A minibinder against molybdopterin converting factor

We start with a 79-residue helical minibinder that rests its second and fourth helices against molybdopterin converting factor.

The target sequence: MVKVKLFATLIGFTGKRAMEINGVKTVRELLDKMDELFPGFKKEIEKGFMILVNGRNIEHLQGPETPLKEDDTVSVFPPAGGG

The starting binder: HETFYARFARLVKENPADSPEYMSAFVAAVRLAERRGDERLLDRLADLVNNYSKSEMFREGAEILIKAARREIAERRRQ

The two are predicted to dock like this:
Amino acid sequence: MVKVKLFATLIGFTGKRAMEINGVKTVRELLDKMDELFPGFKKEIEKGFMILVNGRNIEHLQGPETPLKEDDTVSVFPPAGGG
Amino acid sequence: HETFYARFARLVKENPADSPEYMSAFVAAVRLAERRGDERLLDRLADLVNNYSKSEMFREGAEILIKAARREIAERRRQ
């Protein structure tokens, strides 16, 4: 089970600041699952939102292919300077 | 750096709830500090949030962002 924390505009978009997601093995799968739950989520993220896994920006990991394990925390922040 | 700090301090004081605009500005400040290896800017940003933010959600996010930036600076200096 992966914990997801959302910040700023994503709280309004989803109606939630935190949730638990099952059955995902990569960041890409997590984003796909989130888009199923909240239509338009992936398009919103494509505006340049930052994605951190356990406090590490995925740009320093494997990007969307970054593996996710049970009890990982994924945090999503808005783009720098609004875009 | 001083102009950015003063501007962000005003934004935090005037917008205590999470605002998309000031979270985005905070992200920009933290990424600049990380890119430059500027731990003092990170310290000032942390102090600003701790002393003036009234949003627990903003403080939680800010702590995550600052800790990540400190980690990345430390990792680069070991390489």

Binder helix 2 follows the target's C-terminal tail, P78 to G81. Helix 4 covers the target's F77 and carries charges at both ends of its contact surface, toward target K5 and R17 on one side and R56 on the other. Every structure and every change in binding here comes from computation, with nothing measured in the lab. Mutations are always in the binder, and each design builds on the current lead, initially this starting sequence.

Design 1. We begin with A28->S + E75->I. A28 lies against target A80, while E75 has no lasting contact. Bearing these substitutions, the binder is predicted to bind with about unchanged strength. S28 hydrogen-bonds to the backbone of target G81 and I75 grazes target R56, apparently without net benefit. The lead stays.

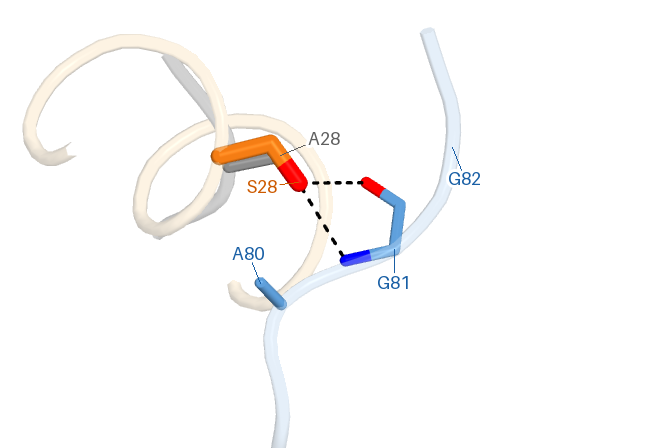
A28->S beside target A80, G81 and G82, with the old side chain gray, the new one orange and target residues blue. Only one of the repeated predictions is pictured each time, with dashes for its possible hydrogen bonds; the text counts only contacts that most of the models share.

Design 2. In S24->N + E60->F, S24 is hydrogen-bonded to the target backbone at P79 and G81, and E60 forms salt bridges with target K5 and R17. This binder is predicted to be far looser than the current lead. The model cannot place it reliably. Phenylalanine cannot pair with those positive charges, and asparagine may crowd the tail; either could be responsible.

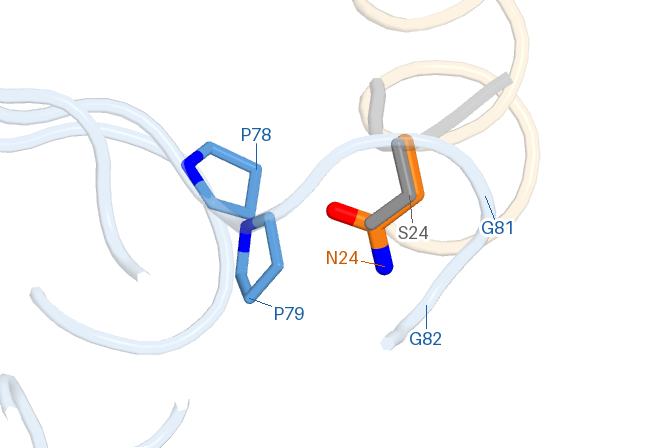
S24->N, overlaid on the lead's pose, with target P78, P79, G81 and G82.

Design 3. Next is M57->K + E60->Q + L65->F + A68->G. M57 rests on target I11 and R17, E60 pairs with target K5 and R17, L65 meets target F77, and A68 brushes target L52 and G55. The computed result is much weaker binding, with no dependable pose. Removing an acid and adding a lysine beside a positive patch plausibly hurts, though the other mutations may contribute.

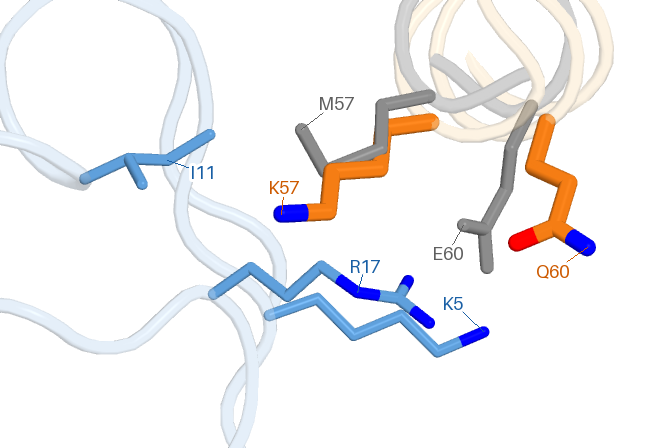
M57->K and E60->Q, overlaid on the lead's pose, with target K5, I11 and R17.

Design 4. Consider D18->S + E72->D. D18, in a loop, skims target I11; E72 makes a salt bridge with target R56 and leans on target H60. With these applied, binding should weaken. S18 has no steady partner, D72 hardly reaches R56 or H60, and binder P20 loses target T9. Aspartate keeps the charge but is probably too short.

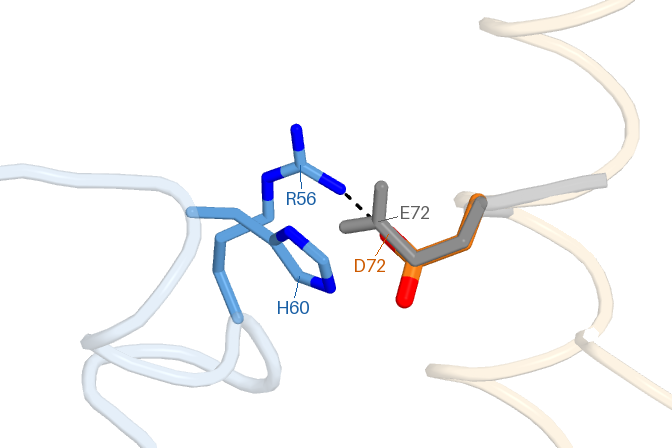
E72->D with target R56 and H60.

Design 5. I64->V + L65->M changes neighbors that both sit against target F77. Bearing them, the binder is predicted to bind far less strongly, and its position becomes uncertain. Both replacements are hydrophobic, which suggests that shape matters here: valine is smaller and methionine more flexible.

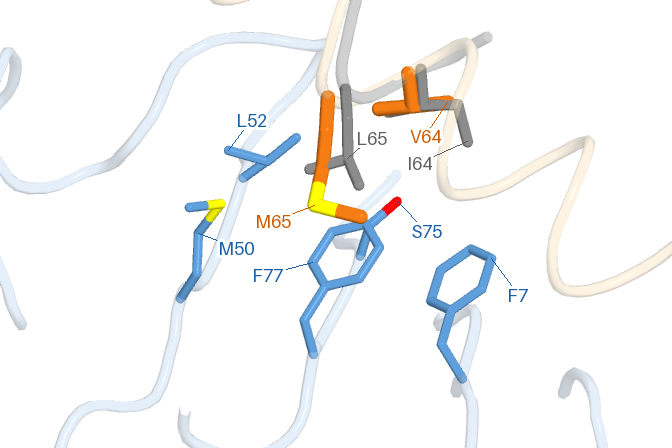
I64->V and L65->M with target F7, M50, L52, S75 and F77.

Design 6. Now take V27->Q + R31->Q + R71->E + E72->T. V27 touches target A80, and R31 lies on target M50 while pairing with target E59. R71 hydrogen-bonds to the target's N54 backbone and rests against R56, the partner of binder E72. The modelled binder is much looser than the current lead. Q27 keeps A80 and bonds to the target's P78 backbone, but the other new side chains make only glancing contact, and binder S24 loses its bond to G81. Losing the long, charged side chains likely outweighs the gain.

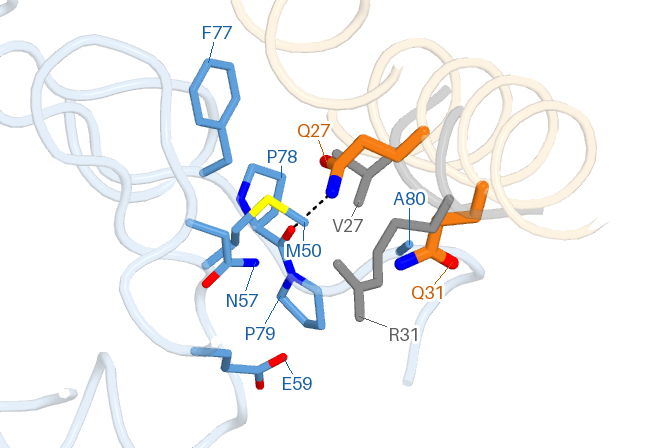
V27->Q and R31->Q with target M50, E59, F77 and P78 to A80.

Design 7. S24->H + R31->F + E60->Q + E72->Q alters the serine holding the target's tail and the residues paired with target E59, K5, R17 and R56. The calculation gives far weaker binding. No trustworthy pose emerges, perhaps because the salt bridges are all removed together while a ring is pushed toward the tail.

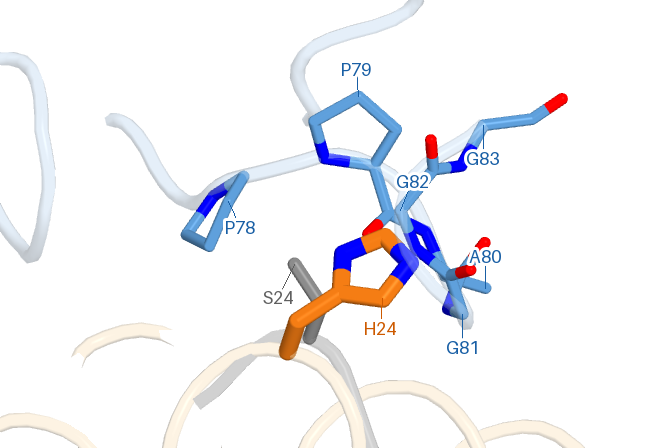
S24->H, overlaid on the lead's pose, with target P78 to G83.

Design 8. In P20->Q + E72->H, the proline sits on target T9 and the glutamate meets target R56 and H60. With both applied, predicted binding stays about the same, so the lead is unchanged. Q20 hydrogen-bonds to T9 and reaches target P78, and binder M57 picks up target F7. H72 keeps H60 without the salt bridge, which is therefore either dispensable or offset by these gains.

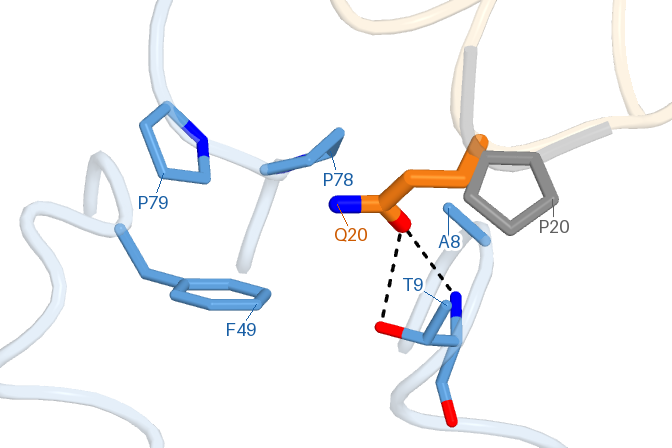
P20->Q with target A8, T9, F49, P78 and P79.

Design 9. We come to P20->D + A28->S + A68->S + E75->I. P20 contacts target T9, A28 target A80, and A68 only lightly target L52 and G55; E75 has no steady partner. So substituted, the binder is predicted to bind more strongly and becomes the current lead. D20, S28 and S68 hydrogen-bond to the target backbone at T9, G81 and G55 respectively, and I75 skims R56. Binder M57 and E60 also gain target F7. Since A28->S + E75->I was neutral alone, the benefit probably involves D20 or S68, small polar residues suited to exposed backbone.

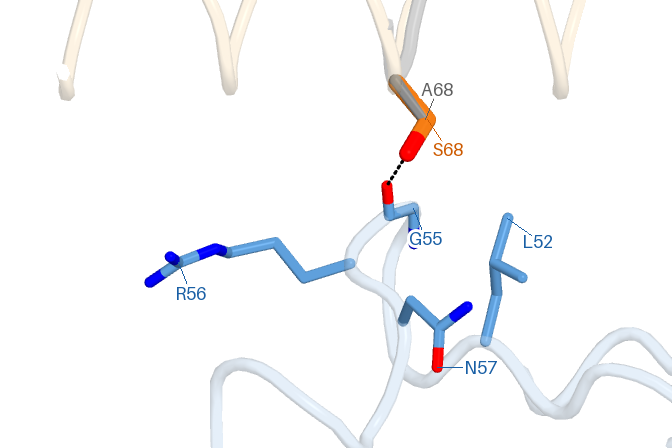
A68->S with target L52, G55, R56 and N57.

Design 10. With E60->L + I64->R, we change the glutamate paired with target K5 and R17 and the isoleucine covering target F7 and F77. The prediction is a far looser binder than the current lead, without a reliable placement. The likely trouble is reversed chemistry: a hydrocarbon faces charges, and a charge faces aromatic rings.

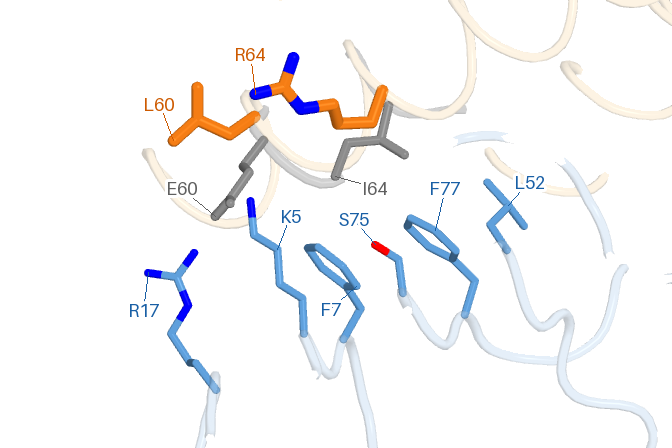
I64->R and E60->L, overlaid on the lead's pose, with target K5, F7, R17, L52, S75 and F77.

Design 11. In A25->Q + E72->R, the backbone of A25 is hydrogen-bonded to target G81, and E72 engages target R56 and H60. Computed binding is much weaker, and the pose is unresolved. Arginine would be expected to repel R56, although glutamine may also disturb the tail.

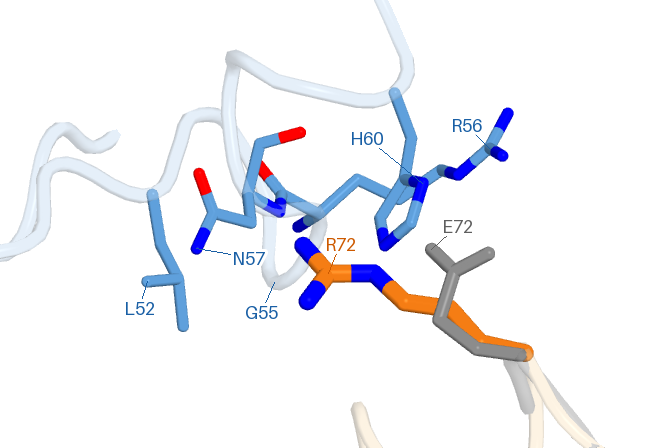
E72->R, overlaid on the lead's pose, with target L52, G55, R56, N57 and H60.

Design 12. Next comes F4->P + M57->D. F4, in helix 1, makes no steady target contact; M57 touches target F7, I11 and R17. With these applied, binding should strengthen, and this becomes the current lead. D57 gives up F7 but keeps I11 and adds a salt bridge to R17, plausibly a better match for this positive patch. P4 stays off the interface, though an indirect effect is possible.

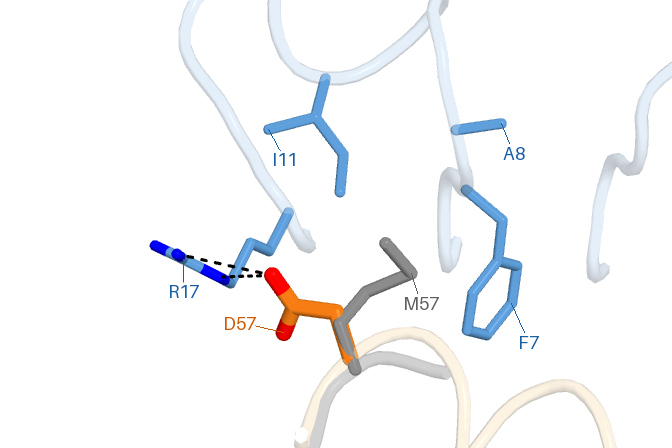
M57->D with target F7, A8, I11 and R17.

Design 13. Take V27->I + E60->L + S68->Y + I75->M. V27 rests on target M50 and A80, E60 meets target K5 and F7, S68 bonds to target G55, and I75 grazes target R56. Bearing these, the binder is predicted to bind far less strongly. The model finds no convincing arrangement. The acid at 60 is gone again, and tyrosine may not fit where serine did.

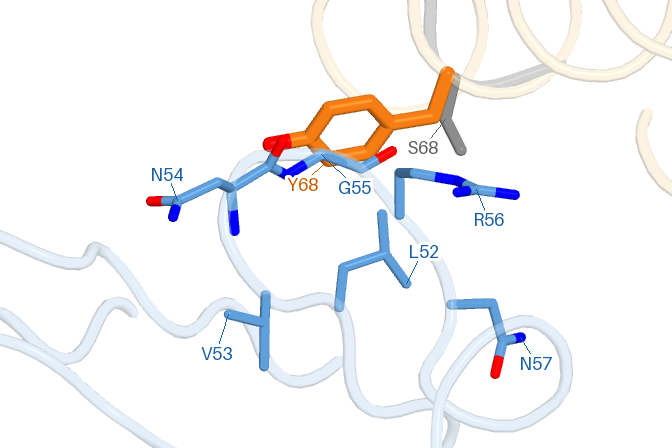
S68->Y, overlaid on the lead's pose, with target L52 to N57.

Design 14. D20->F + E34->L + D57->Y + E72->Q replaces acids throughout. D20 now only brushes target A8 and T9, E34 hydrogen-bonds to target H60 near the like-charged E59, and D57 and E72 pair with target R17 and R56. The modelled binder is much looser than the current lead. F20 rests on T9, Q72 keeps H60, and Y57 covers target F7, I11 and R17 while bonding to the L6 backbone. L34 loses touch, and binder S24 loses its G81 bond. The added packing seems a poor trade for the polar contacts.

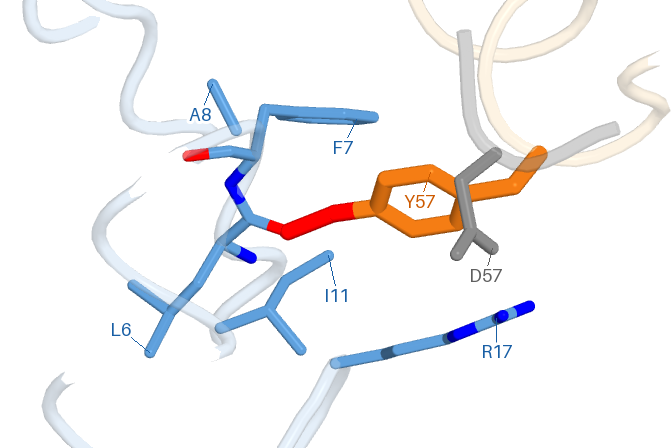
D57->Y with target L6, F7, A8, I11 and R17.

Design 15. Y22->N + D47->N changes residues in helices 2 and 3, neither in steady contact with the target. Computed binding is tighter, making this the current lead. Neither asparagine engages the target, but binder R7 now bonds to the target's G81 backbone, and D20 settles onto target A8 and T9. The effect looks indirect, and the contacts do not reveal its cause.

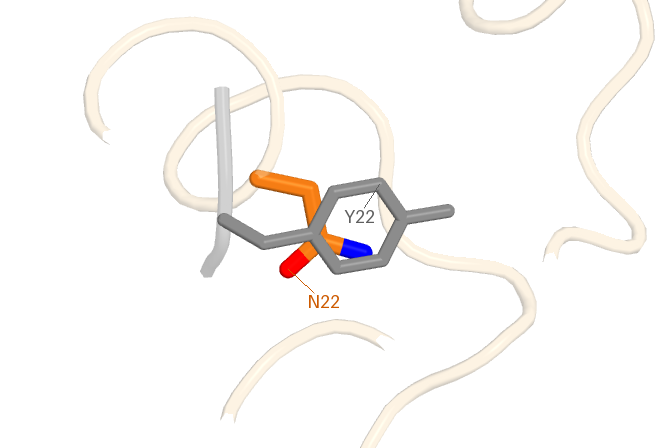
Y22->N, with no target residue near enough to be drawn.

Design 16. In M23->A + V27->T + N47->D + G61->L, M23 nestles among target F7, A8, F77 and P78, and V27 touches target A80. N47 is off the interface, while G61 skims target F7 and F77. With these applied, binding should weaken greatly. A23 hardly reaches A8 and P78, T27 keeps A80, and binder R7 releases G81. L61 contacts F7, F77 and P78, but apparently cannot stand in for the methionine; the reversion at 47 may also matter.

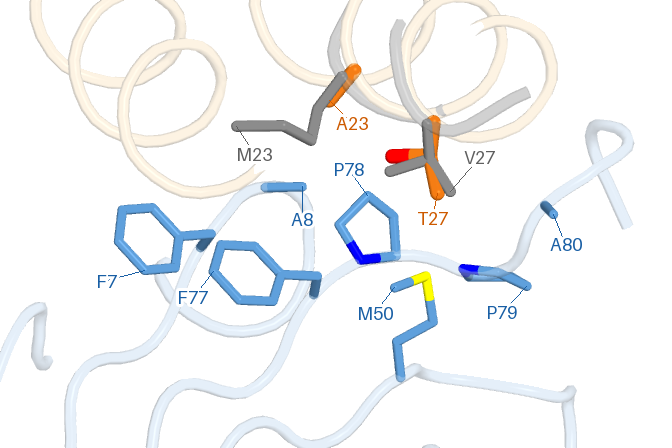
V27->T and M23->A with target F7, A8, M50 and F77 to A80.

Design 17. D20->L + E72->S replaces the aspartate against target A8 and T9 and the glutamate against target R56 and H60. Bearing these, the binder is predicted to bind less strongly. L20 keeps both neighbors, whereas S72 loses R56 and scarcely meets H60, so short reach at 72 is the likelier cause.

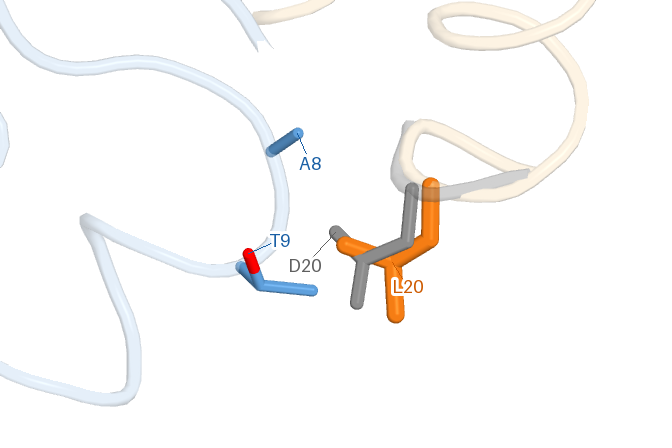
D20->L with target A8 and T9.

The best overall is design 15, with a confidently modelled interface and predicted binding far stronger than at the start. It carries F4->P + P20->D + Y22->N + A28->S + D47->N + M57->D + A68->S + E75->I.

Its sequence: HETPYARFARLVKENPADSDENMSAFVSAVRLAERRGDERLLDRLANLVNNYSKSEDFREGAEILIKSARREIAIRRRQ

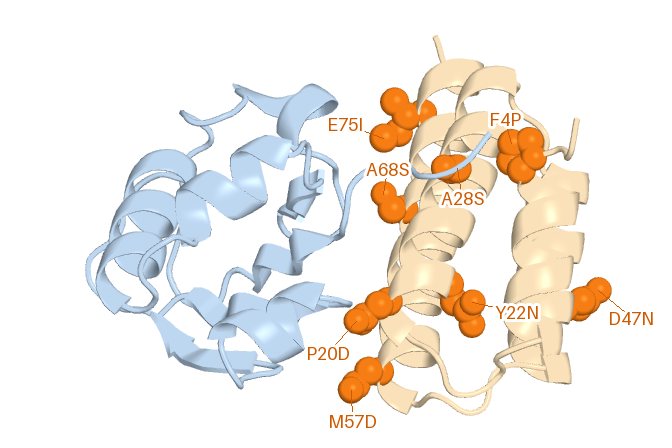
The final complex, with the target pale blue, the binder pale orange and side chains that differ from the start as orange spheres.

So what does this target want? Mutations always came in groups, so each assignment is an inference. The predictions favor a closely fitted hydrophobic center, binder M23, I64 and L65 around target F7 and F77, with V27 on target A80. They favor acids at binder 57 and 60, facing target R17 and K5, and long side chains on the other flank: binder R31 for target M50 and E59, R71 for target N54, and E72 for target R56 and H60, where histidine may also serve. Small polar residues suit the target's exposed backbone, with binder S24 and S28 along the tail, S68 at G55 and D20 near T9, while binder R7 also reaches the tail.

The predictions argue against shrinking the hydrophobic center or putting a charge in it, against bulk at 24 or 68, and against a short side chain or arginine at 72. Above all they favor keeping E60, since every design that replaces it loses a reliable pose.